Shaping a nanobody against an IS30-like helix-turn-helix protein

The target was a Paracoccaceae protein containing a transposase IS30-like helix-turn-helix domain, and the sequence used may be one domain of it.

Target sequence: MNSHSGNVELNTIKVHRTSLTHEEAILVWRLRQRGDKQHIIAAKLGVNPGRVADVLTGKTHKNACQISTR

Starting nanobody (VHH), 123 residues: QVQLVESGGGLVQAGGSLRLSCAASGATLSPVLMTWFRQAPGKEREFVAAVFIDDGATTYLPSVKGRFTISRDNAKNTVYLQMSSLKPEDTAVYYCGGLWWSTGGGGRVHRYWGQGTQVTVSS

Computed backbone of the complex, before any changes:
Amino acid sequence: MNSHSGNVELNTIKVHRTSLTHEEAILVWRLRQRGDKQHIIAAKLGVNPGRVADVLTGKTHKNACQISTR
Amino acid sequence: QVQLVESGGGLVQAGGSLRLSCAASGATLSPVLMTWFRQAPGKEREFVAAVFIDDGATTYLPSVKGRFTISRDNAKNTVYLQMSSLKPEDTAVYYCGGLWWSTGGGGRVHRYWGQGTQVTVSS
């Protein structure tokens, strides 16, 4: 029988935030351009991979891909 | 733990210039990018600019591009926001923040913020 505390806390939505901040979206694009897969990016940011996919498909943070080299 | 201290805010007339500074300390963590945000009373917090620490690449809020310049001095662990052609709508508390890698690499990204500095642009 499963312990209540361990599995419930691991299944909480603490890693399933509903949105990314704009600086996080900028980092998503940078990491993708450097070859990270979406689930790795999501793990680094502590978010649901769907939030990463929303950025990369242009559903959210549409300007985050515009990073200018100095 | 990263601590961020903003400075350089003040009162300035429209068309004027200010330079904000953000000093980072406590940096056993590796910075990824540093950012400026702003928040006016009754409005949502708004991204202004970011700079990647490794290569200096930048991105800007479209309404400030060409007027504001973010820059870094890695030797001083400091990031600047040079603001010119200031307008009354630029009035806000400006916050420095950003993303850092956790200690040891391969870990997660942590977000940190300062307490802000007031910029007031009078017409």

The site comprised a target helix running through H22, E23, E24, I26, L27, R30 and R34, a patch around K44 and L45, and the tail from N63 to R70. Numbering is sequential along each chain and follows no antibody scheme. All structures and outcomes here were computed, with each design judged at its modelled interface, and none was measured. Each round made replacements in the best nanobody so far, called the reference.

Round 1 replaced D with G at position 55, and predicted binding was weaker. Binder D55 had formed a salt bridge with target R30, which glycine could not supply. Neighbouring binder D54 also traded its bridge to R30 for a backbone hydrogen bond, so lost charge pairing was the likely cost.

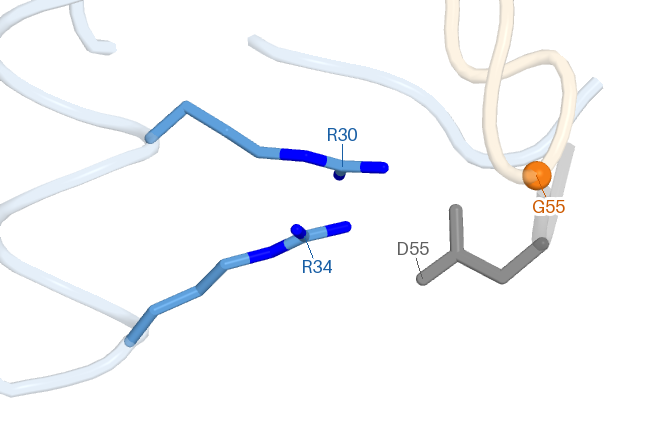
D to G at position 55 near target R30 and R34, with the old side chain gray, the new one orange and target residues blue. Here and below, any dashes link polar atoms that lie close in one sampled model; some don't hold up in repeat predictions, and the text doesn't count them.

Round 2 combined A to L at position 57 with L to F at position 99. Predicted affinity fell. Binder A57 had grazed target R30 and the tail, while L99 had rested against target E23, E24 and L27. The variant could not be placed reliably, and either larger side chain may have crowded the interface.

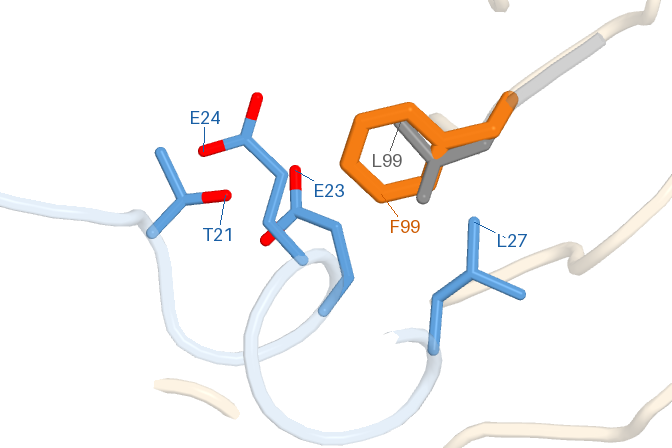
L to F at position 99, laid onto the earlier pose, with target T21, E23, E24 and L27.

In round 3, F to D at position 52 weakened predicted binding. The CDR2 ring had lain against target I26, R30 and I67. Aspartate instead bridged to target R30 and R34, the pose shifted, and binder D54 lost its bridge to R30. New charge pairs apparently did not repay the loss of hydrophobic packing.

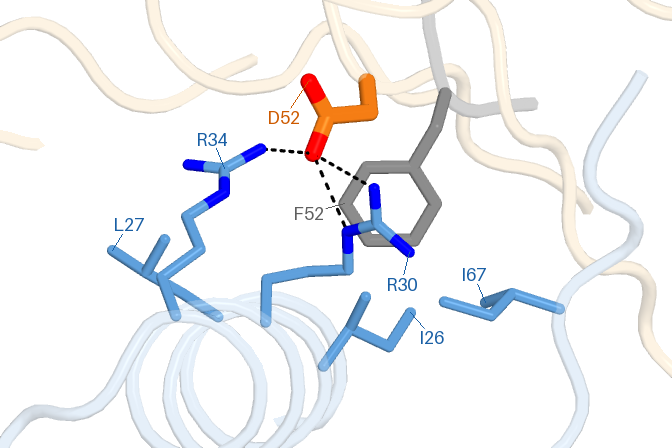
F to D at position 52, with target I26, L27, R30, R34 and I67.

Round 4 changed T to N at position 59, and predicted affinity rose. Threonine had touched target I26 and hydrogen-bonded to the backbone of Q66. Asparagine kept both contacts and also reached the backbone of target N63, probably because its amide offers more ways to bond with an exposed main chain. This design became the reference.

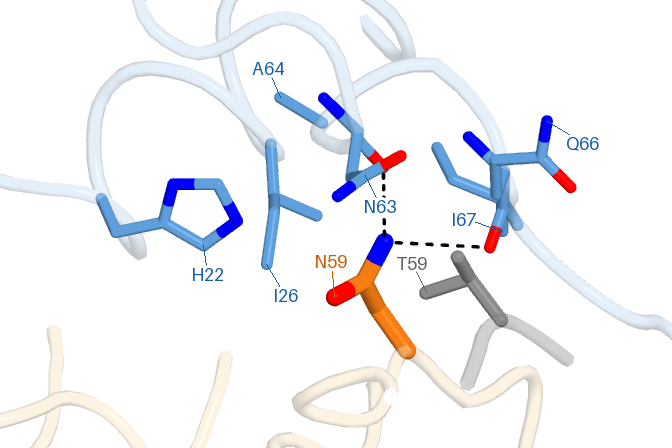
T to N at position 59, with target I26, N63, A64 and Q66.

Round 5 paired F to Y at position 52 with W to Y at position 101. Predicted binding was far weaker. Binder F52 had nestled among target I26, L27, R30 and I67, and W101 against target L31 and K44. No dependable pose emerged. Burying a hydroxyl at 52 or shrinking the ring at 101 could each have been responsible.

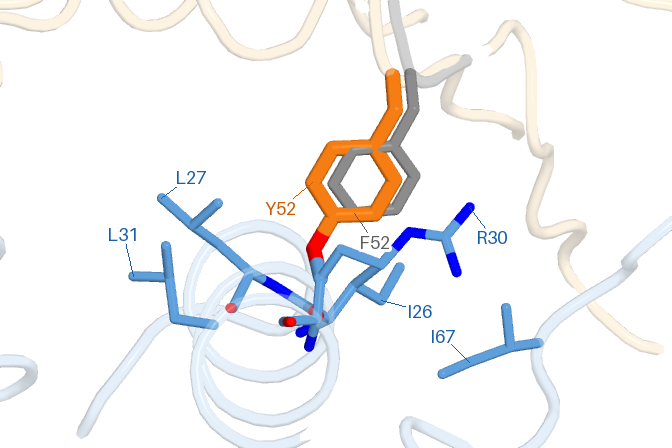
F to Y at position 52, with target I26, L27, R30, L31 and I67.

In round 6, S to R at position 30 left predicted affinity about the same. Neither side chain at this CDR1 position held a steady contact with the target, and the reference kept serine.

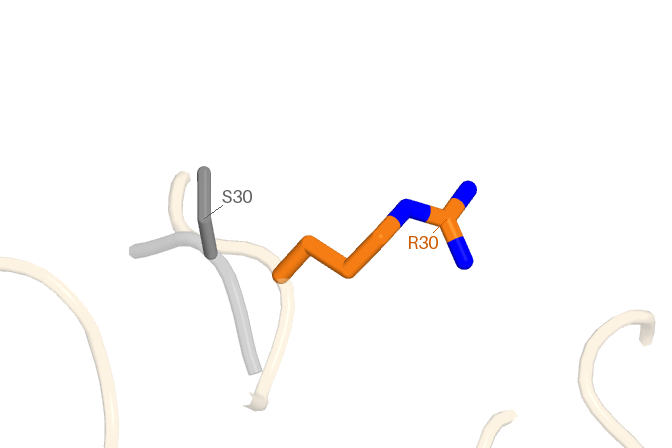
S to R at position 30, with no target residue close enough to draw.

Round 7 brought F to Y at position 52, R to L at position 108 and Y to S at position 112. Predicted affinity fell sharply, and the pose was uncertain. Binder F52 had packed on the target helix and R108 on target K44 and G46, whereas Y112 had no steady partner. The tyrosine at 52, shared with round 5, was a suspect, but it was not tested alone.

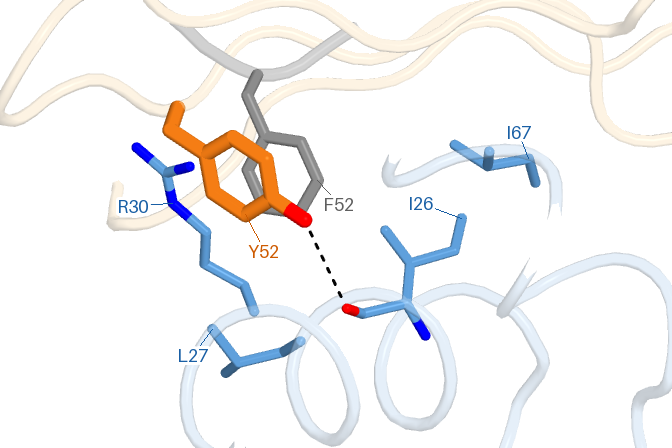
F to Y at position 52, with target I26, L27, R30 and I67.

Round 8 changed R to S at position 108, with little effect on predicted binding. Arginine's packing on target K44 and G46 gave way to a main-chain hydrogen bond with K44. Binder V109 lost its own such bond, and L99 lost contact with target L27. The long side chain seemed dispensable, though the reference retained it.

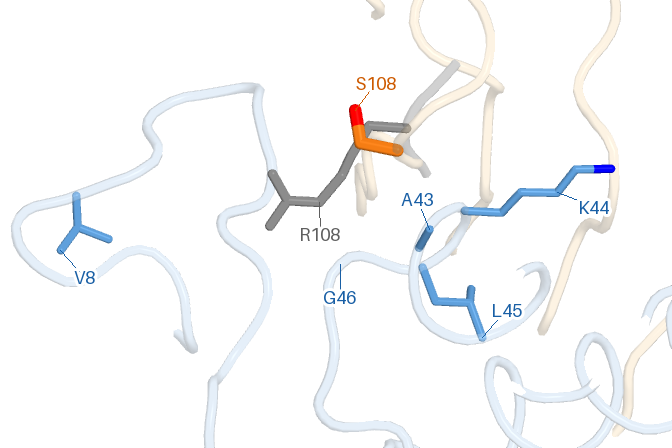
R to S at position 108, with target A43, K44, L45 and G46.

Round 9 introduced L to H at position 33, D to Y at position 54 and N to Y at position 59. Predicted binding became much weaker. In the reference, L33 had touched target E23 and I26, D54 had bridged to target R30 and R34, and N59 had bonded to the tail's backbone. With all three disturbed and no trustworthy pose, the loss could not be apportioned.

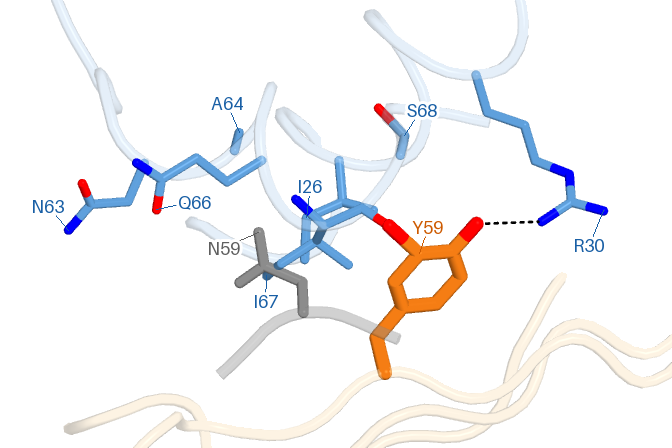
N to Y at position 59, with target I26, N63, A64 and Q66.

Round 10 made three CDR3 replacements: L to P at position 99, R to L at position 108 and V to M at position 109. Predicted affinity fell steeply. The original residues had together covered target E23, E24, L27 and K44 to G46. Proline may have distorted the loop, but the variant had no reliable pose to separate that idea from the other changes.

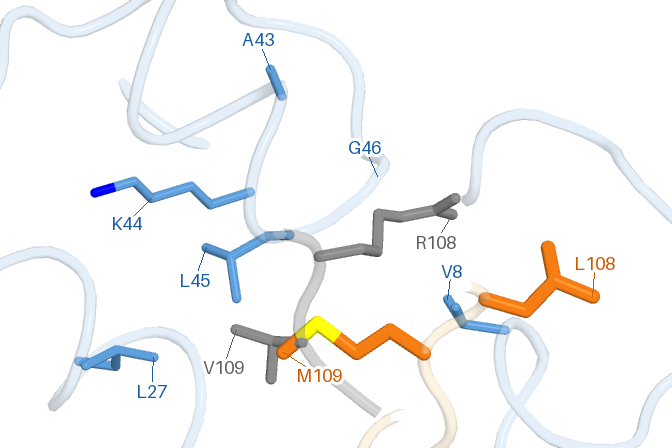
V to M at position 109 and R to L at position 108, laid onto the earlier pose, with target L27, K44, L45 and G46.

In round 11, R to L at position 111 made predicted binding far weaker. Arginine had leaned on target T21 and formed a salt bridge with E23. Leucine gave no convincing pose, and a hydrophobic side chain may have been ill suited to this acidic surface.

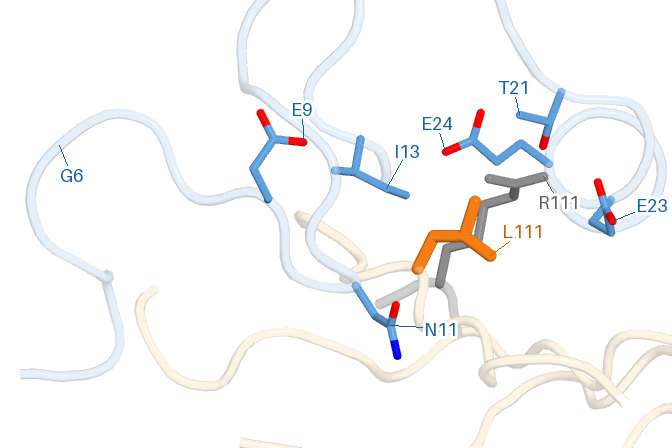
R to L at position 111, with target T21, E23 and E24.

Round 12 changed Y to F at position 112, and predicted affinity held about level. Tyrosine had lacked a steady partner and phenylalanine only brushed target L10, so the hydroxyl appeared unimportant. The reference was still the design from round 4.

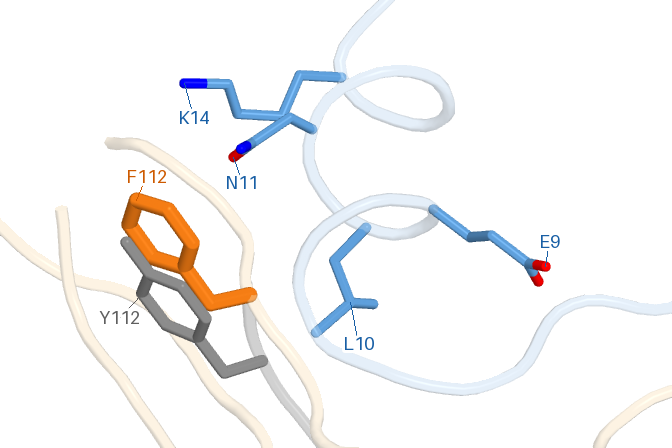
Y to F at position 112, with target E9, L10, N11 and K14.

Round 13 combined V to I at position 32, G to L at position 106 and V to T at position 109. Predicted binding was stronger. Binder I32 packed against target L27, which valine had scarcely reached, while L106 found no steady partner. Position 109 exchanged its contacts with target L27, K44 and L45 for a hydrogen bond to E24.

The pose also shifted. Binder D55 gained a bridge to target R34, N59 a bond to the backbone of target A64, and W101 contact with target L27, while some contacts were lost, including the bridge from binder D54 to target R30. No single replacement could be credited, and all three entered the reference.

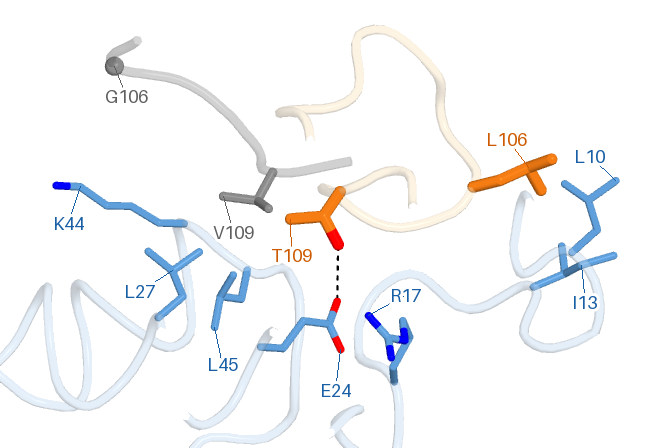
V to T at position 109 and G to L at position 106, with target E24, L27, K44 and L45.

In round 14, R to S at position 111 left predicted binding essentially unchanged. Serine gave up the salt bridge and only grazed target E23, but binder L99 regained target L27 and G107 bonded to the backbone of target L45. The bridge was therefore not essential here. The contrast with round 11 might reflect serine's small, polar side chain or the altered reference. Arginine stayed.

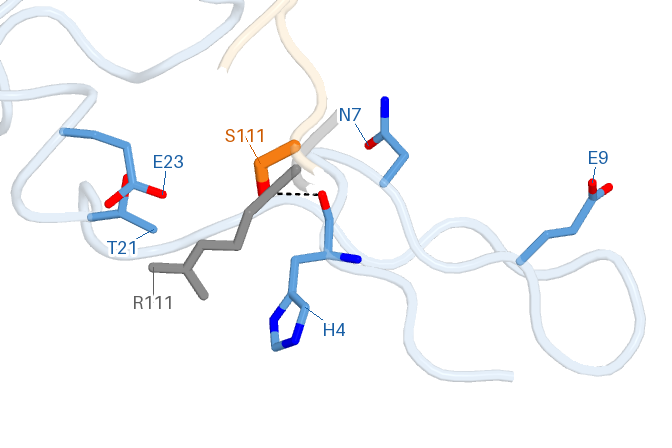
R to S at position 111, with target T21 and E23.

Round 15 paired T to F at position 58 with Y to L at position 112, and predicted affinity rose. Phenylalanine preserved the main-chain hydrogen bond to target S68 and added packing along S68, T69 and R70. Binder Y112 had by now been touching target H4 and S5, whereas leucine made no steady contact. The broad ring against the tail was the likelier source of the gain, although it was not isolated. Both replacements were carried forward.

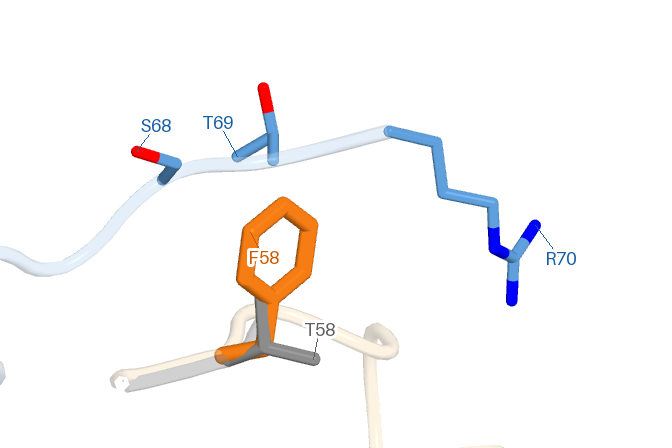
T to F at position 58, with target S68, T69 and R70.

Round 16 introduced I to S at position 32, N to Q at position 59 and T to E at position 109. Predicted binding was far weaker. In a shifted pose, binder S32 lost the packing on target L27, and E109 put a negative charge beside target E24, where threonine had made a hydrogen bond. Binder Q59 kept the bonds to the tail and added one to target H22, so lost packing and charge repulsion were the more plausible causes.

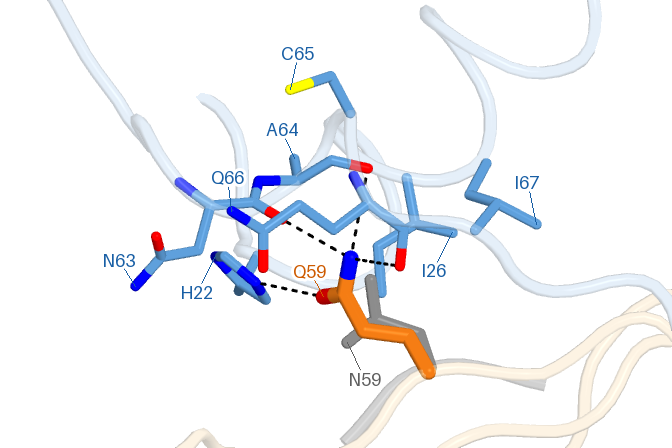
N to Q at position 59, with the old binder laid onto the new pose beside target H22, I26, N63, A64 and Q66.

The best design overall came from round 15, with a confidently modelled interface and far stronger predicted binding than the start. Its new residues were I32, F58, N59, L106, T109 and L112, and in its model L106 rested against target K14 and V15.

Final sequence: QVQLVESGGGLVQAGGSLRLSCAASGATLSPILMTWFRQAPGKEREFVAAVFIDDGAFNYLPSVKGRFTISRDNAKNTVYLQMSSLKPEDTAVYYCGGLWWSTGGLGRTHRLWGQGTQVTVSS

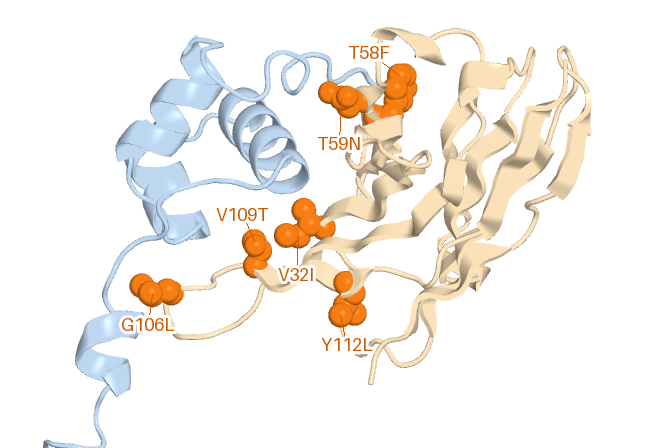
The whole final complex, with the target pale blue, the binder pale orange and side chains that differ from the start as orange spheres.

Against this target, the predictions favored hydrophobic cover for I26 and L27, supplied by binder I32, L33, F47, F52 and W101, with aspartates at binder positions 54 and 55 facing the basic patch of target R30 and R34. Along the target's tail, they favored an amide at binder position 59 to bond with the backbone, and probably an aromatic ring at 58. Near target E23 and E24, the preferred design had leucine at 99, a small neutral hydrogen-bonding residue at 109 and a polar or positive one at 111. Binder positions 30, 108 and 112 tolerated some change.

The predictions argued against removing the acid at binder position 55, trading the ring at 52 for a negative charge, or placing leucine at 111. Less certainly, because these came only in combinations, they disfavored tyrosine at 52, serine at 32, phenylalanine or proline at 99, and an acid at 109 beside target E24.